Q: How does a binder grip a hydrophobic patch bordered by charged side chains? That is the problem posed by a bacterial HTH merR-type domain-containing protein, here paired with a 75-residue minibinder.

Target: MTSAKRIRLGKGLMKVGEIAEEAGVMPSTVKFYTEEGLLDVADRTLGGYRLYDRDKTIRRVIAIRAMTSRRLSLSELRPKRN

Starting binder: SEEEEREERLERLFYRLLRLFFRFIESRDPEDEAELLEQIGEVKRAAEEVRDNEELYRTYQYNLRQVEREVERRQ

A model of the two together, with the target as the first chain:
């Protein structure tokens, strides 16, 4: 694990894939929620990759899944709409 | 097709419902609550327009019930 990654995680800032892994969902699901305005992008890396506040974002993904957990919406499984 | 458009509209309305839900729980403003309750009603009405798609209809009835339970739990 790089020093830059360690510092970023210490600030509670996570990339899409890190949110997905911790929340137990696919990265495409996190991207979909972001595009729908359900998740807030807290910052971006110098390369332009989205960074999310860990605690707020994980809680929100879990809440969304709880409200749809027994009847998954097909749109959560479709990463591209256009 | 007209049926596909109804289903897509229902989906958009449901995710707007979730956006309003998260806004309300953060703000606790009565105006945000009123908008959320109005949106719940709109999604219920839109779901009736897809009743012929039994699986989709049941899915949205279930999802709406879960959203309503979360609203009640957080009030």

A: It has to cover the nonpolar surface while leaving charges paired or in water. All structures and outcomes here are computed predictions, untested by experiment. Each mutant is built on and compared with the best design so far, and only improvements carry forward.

Q: Is the binder improved by Glu11→Asn + Tyr15→Ser + Leu18→Trp + Phe22→Arg?

A: It appears not; predicted binding worsens greatly, with no reliable pose. All four sit in helix 1. Originally, Glu11 touches target Ser75, Tyr15 covers target Phe32 and Leu38, Leu18 meets target Leu38 and Met67, and Phe22 nestles among target Leu38, Arg60, Ala63 and Ile64. This largely hydrophobic face is probably disrupted.

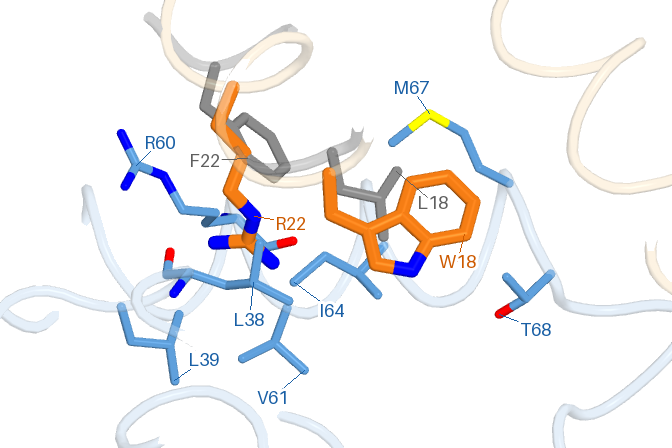
Phe22→Arg and Leu18→Trp near target Leu38, Arg60 and Met67, with old side chains gray, new ones orange and target residues blue. Each close-up shows one of several predicted models, with close polar atoms joined by dashes; the discussion ignores those that don't recur across predictions.

Q: How would you describe the impact of Arg12→Lys + Phe22→Tyr?

A: Negative, most likely. Binder position 12 makes no lasting contact either way. The binder shifts, and Tyr22 keeps only target Arg60, suggesting that its hydroxyl suits the nonpolar neighbours poorly.

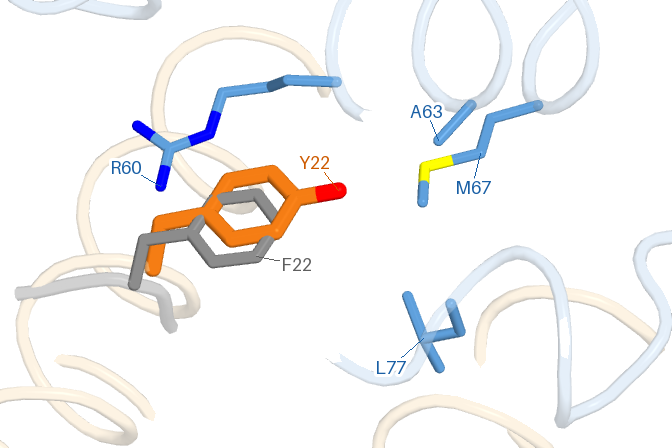
Phe22→Tyr near target Arg60, Ala63 and Met67.

Q: Should Tyr15→His + Glu26→Asp + Thr59→Trp keep, gain or lose binding?

A: It is likely to lose a great deal, and no dependable complex emerges. The mutations disturb Tyr15's packing and hydrogen bond to target Ser75, Glu26's salt bridges to target Lys56 and Arg60, and Thr59's contact from helix 3 to target Arg71. Their effects cannot be separated.

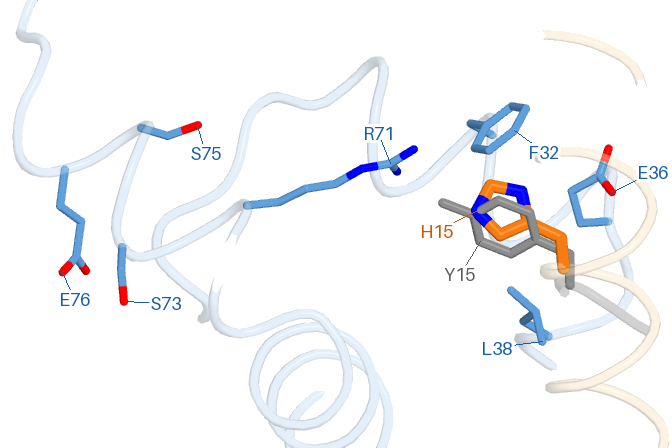
Tyr15→His near target Phe32, Leu38 and Ser75.

Q: Is complex formation favoured or disfavoured by Tyr15→Gln + Glu70→Val?

A: Strongly disfavoured in the prediction, leaving the binder's placement uncertain. Glutamine probably cannot replace the ring against target Phe32 and Leu38, though Glu70's contact with target Met67 may also matter.

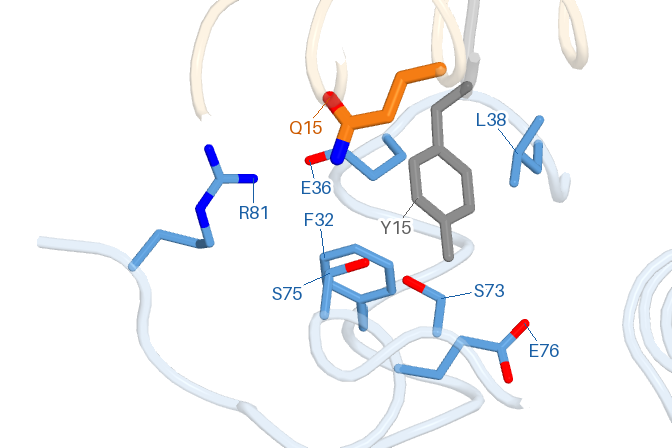
Tyr15→Gln near target Phe32, Glu36 and Leu38.

Q: Is Tyr62→Phe + Val67→Glu bad news for binding?

A: Yes, predicted binding falls. In helix 3, position 62 loses a faint contact with target Ser69. The binder's Val67 rests on target Met67, which glutamate only grazes in the shifted pose; a charge plausibly fits badly beside methionine.

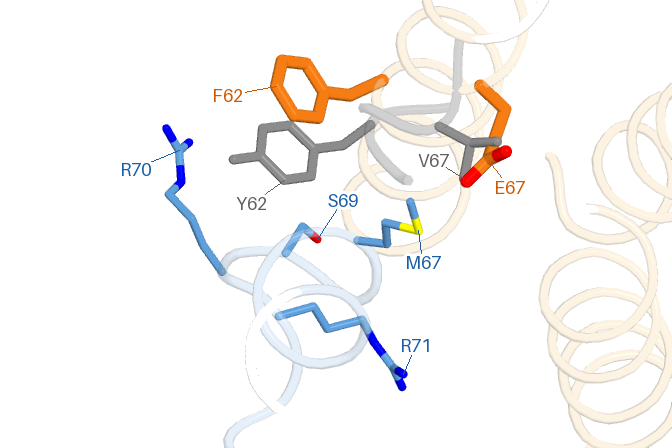
Tyr62→Phe and Val67→Glu near target Met67, Ser69 and Arg70.

Q: Does Leu18→Gln + Tyr62→Phe make the binder stick better?

A: No, predicted binding is far worse, without a convincing pose. Tyr62 hardly reaches the target, so the likelier cause is a polar amide replacing leucine against target Leu38 and Met67.

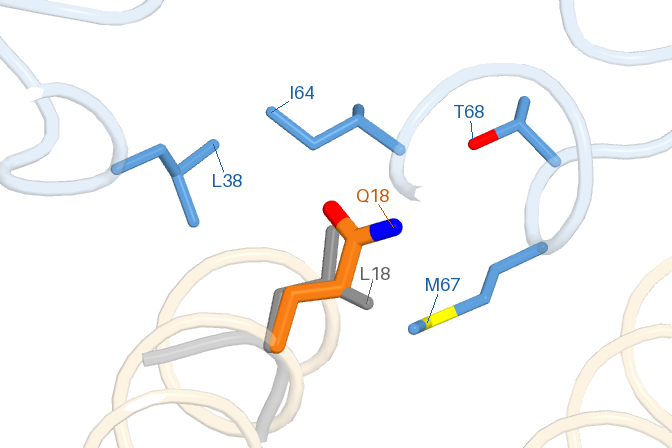
Leu18→Gln near target Leu38, Ile64 and Met67.

Q: Is the binder improved by Glu11→Gln + Leu18→Trp + Val67→Met + Glu70→Phe?

A: It appears not; modelled binding worsens. As the binder shifts, Trp18 trades target Leu38 for Ala63 and Ile64 while keeping target Met67. Binder positions 11 and 70 disengage and 67 loosens, perhaps because the bulkier side chains displace the helices.

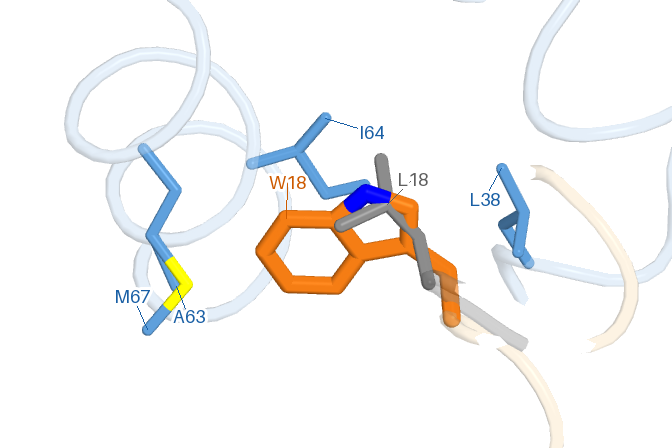
Leu18→Trp near target Leu38, Ala63, Ile64 and Met67.

Q: What is the impact of Glu11→Asp + Arg16→Lys + Glu26→Asp + Thr59→His?

A: Positive, most likely, and all four carry forward. The pose shifts, and where threonine touches target Arg71, His59 lies against target Thr68 and Arg70 and hydrogen-bonds to the backbone of target Met67. Asp26 keeps both salt bridges despite nearing target Asp40, while Asp11 and Lys16 make no stable contact. The histidine ring may explain the gain, but it is not tested alone.

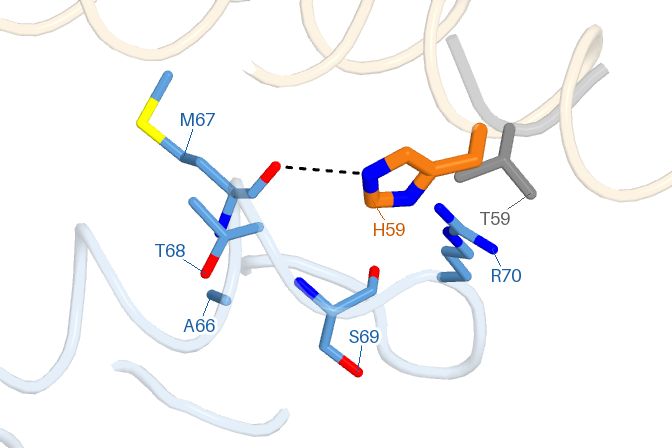
Thr59→His near target Met67, Thr68 and Arg70.

Q: Is Tyr15→Gln + Asn63→Tyr expected to keep, gain or lose binding?

A: It is likely to lose heavily, with no trustworthy pose. Tyr15's ring, now also on target Thr68, disappears, as does the Asn63 amide that bonds to the backbone of target Met67. Either loss could contribute.

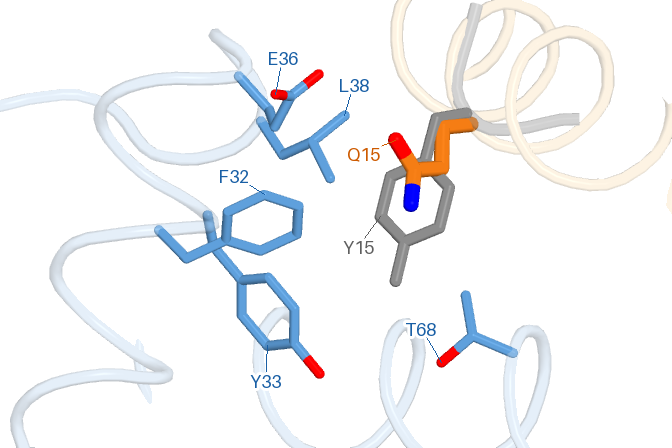
Tyr15→Gln near target Phe32, Leu38 and Thr68.

Q: Does Glu7→Asp + Leu18→Ile + Phe22→Val favour or disfavour the complex?

A: It is predicted to disfavour it sharply, with no clear binding mode. Glu7 only brushes target Arg70, whereas Leu18 contacts target Met67 and Phe22 contacts target Arg60 and Ile64. Valine may be too short to replace that ring.

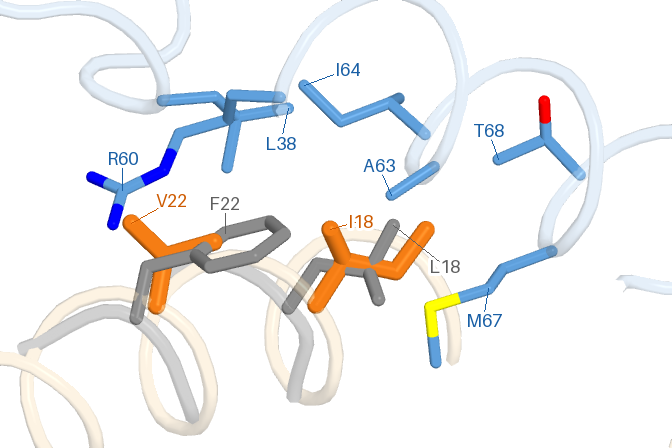
Leu18→Ile and Phe22→Val near target Leu38, Arg60, Ile64 and Met67.

Q: Is Leu18→Ile + Val71→Ile bad news?

A: No, it is predicted good news, and both are kept. In a shifted pose, Ile18 holds target Met67 and adds Leu38, which the binder's Phe22 also regains, although Arg19 loses a salt bridge to target Glu36. Binder position 71 stays off the interface, so isoleucine's shape at 18 probably helps. That points to Val22 as the previous mutant's likelier problem.

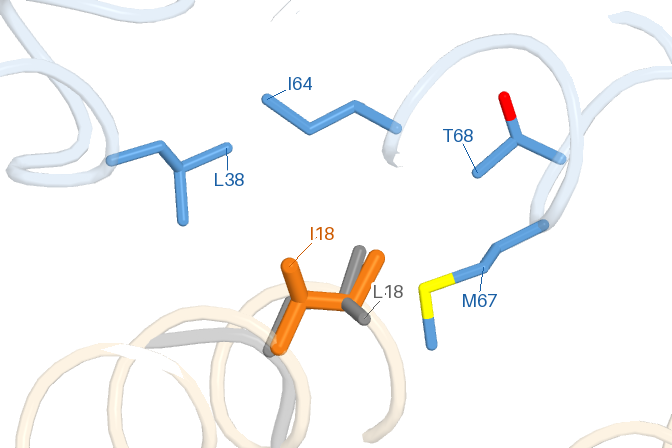
Leu18→Ile near target Leu38, Ile64 and Met67.

Q: Does Tyr62→Arg + Gln75→Arg tighten binding?

A: No, predicted binding is much worse. Neither position steadily touches the target before or after, and the binder's Phe21 even gains contact with target Met67. The contacts do not explain this result.

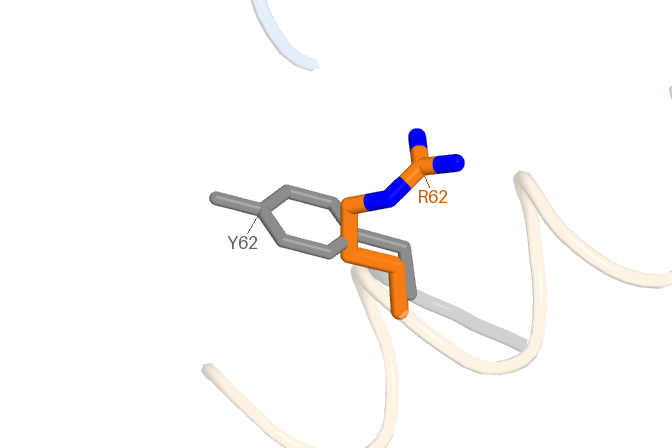
Tyr62→Arg, with no target residue close enough to draw.

Q: Is the binder improved by Glu8→Lys + Ile18→Leu + Phe22→Ala + Glu55→Arg?

A: It appears not; predicted binding drops steeply and the pose is unresolved. Glu8 and Glu55 have little or no target contact, and Leu18 is tolerated in earlier designs. Suspicion falls on removing Phe22's ring from target Leu38, Arg60 and Ile64.

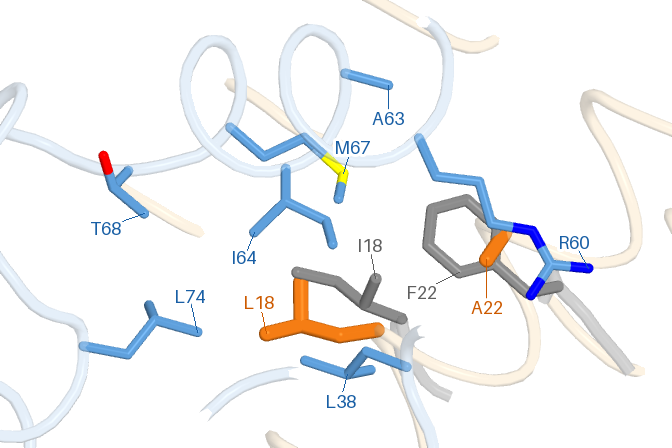
Ile18→Leu and Phe22→Ala near target Leu38, Arg60 and Ile64.

Q: How would you describe the effect of Glu8→Lys + Phe22→Tyr + Val67→Tyr?

A: Very negative, most likely, with no credible pose. Tyr22 again brings a hydroxyl to a largely nonpolar site, and a large ring replacing the valine that skims target Met67 may add crowding.

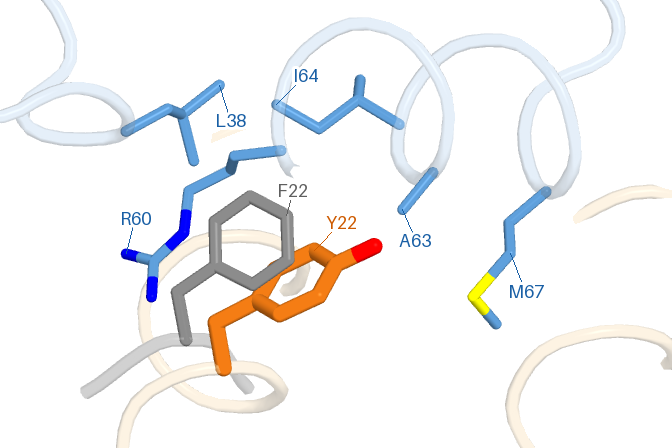
Phe22→Tyr near target Leu38, Arg60 and Ile64.

Q: Should Phe14→Leu + Ile25→Leu + Tyr62→Arg keep, gain or lose binding?

A: It is likely to gain, and becomes the best design so far. Leu14 keeps target Thr68 but releases target Met67, which Phe21 picks up, while Phe22 adds target Ala63. Position 25 still grazes target Arg60, and Arg62 now brushes target Ala66, Ser69 and Arg70. The smaller Leu14 may let helix 1 settle better, though no mutation is isolated.

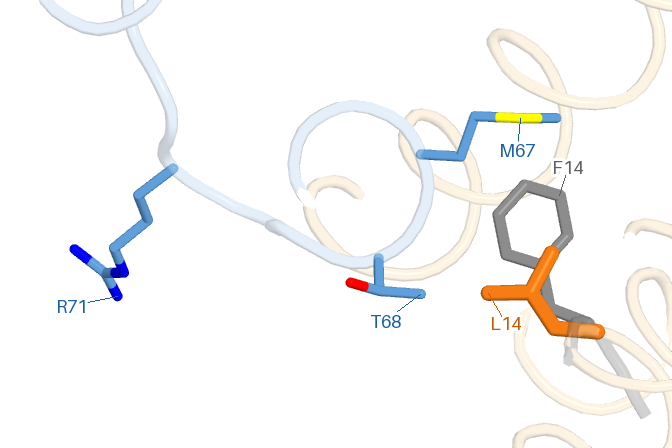
Phe14→Leu near target Met67, Thr68 and Arg71.

Q: Is the complex favoured or disfavoured by Tyr15→Leu + Ile18→Val + Glu55→Tyr + Leu56→Gly?

A: Heavily disfavoured, by prediction. Val18 keeps its partners, but Leu15 scarcely reaches target Phe32, Leu38 and Thr68, and binder positions 55 and 56 lose touch with target Arg70. Thinner packing from both helices is the probable cause.

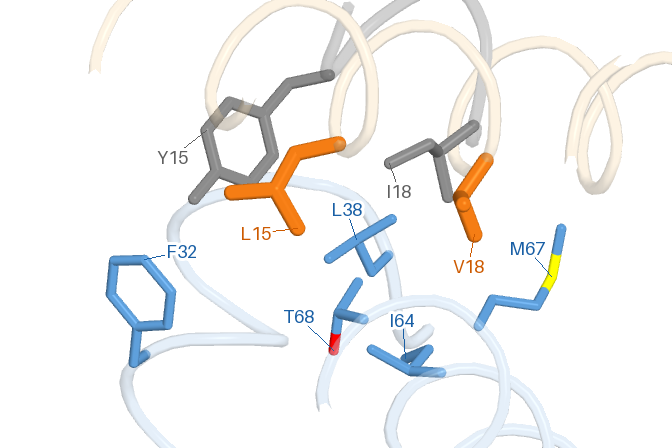
Ile18→Val and Tyr15→Leu near target Phe32, Leu38 and Met67.

Q: Which design is best overall?

A: The one carrying Glu11→Asp + Phe14→Leu + Arg16→Lys + Leu18→Ile + Ile25→Leu + Glu26→Asp + Thr59→His + Tyr62→Arg + Val71→Ile. It is predicted to bind far better than the start, with a confidently modelled interface.

Final binder: SEEEEREERLDRLLYKLIRLFFRFLDSRDPEDEAELLEQIGEVKRAAEEVRDNEELYRHYQRNLRQVEREIERRQ

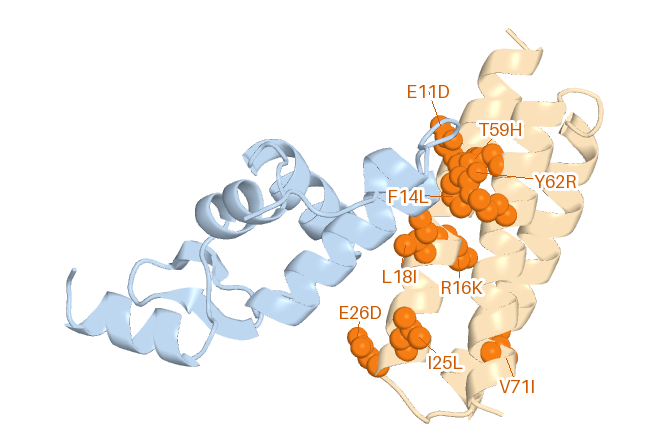
The final complex, with the target pale blue, the binder pale orange and side chains that differ from the start as orange spheres.

Q: What does this target want from a binder?

A: The predictions favour a hydrophobic stripe on helix 1: Tyr15 over target Phe32 and Leu38, an aliphatic Ile18 between target Leu38 and Met67, and Phe22 against target Leu38, Arg60, Ala63 and Ile64, flanked by the binder's Leu14 and Phe21. At the edges, they favour an acidic residue 26 facing target Lys56 and Arg60, with His59 and Asn63 bonding to the target backbone at Ser69 and Met67.

They argue against polar or very bulky residues at binder position 18 and, more tentatively, charge or bulk at 67. Above all, they favour keeping Tyr15 and Phe22: every mutant replacing either fares worse, though always alongside other mutations.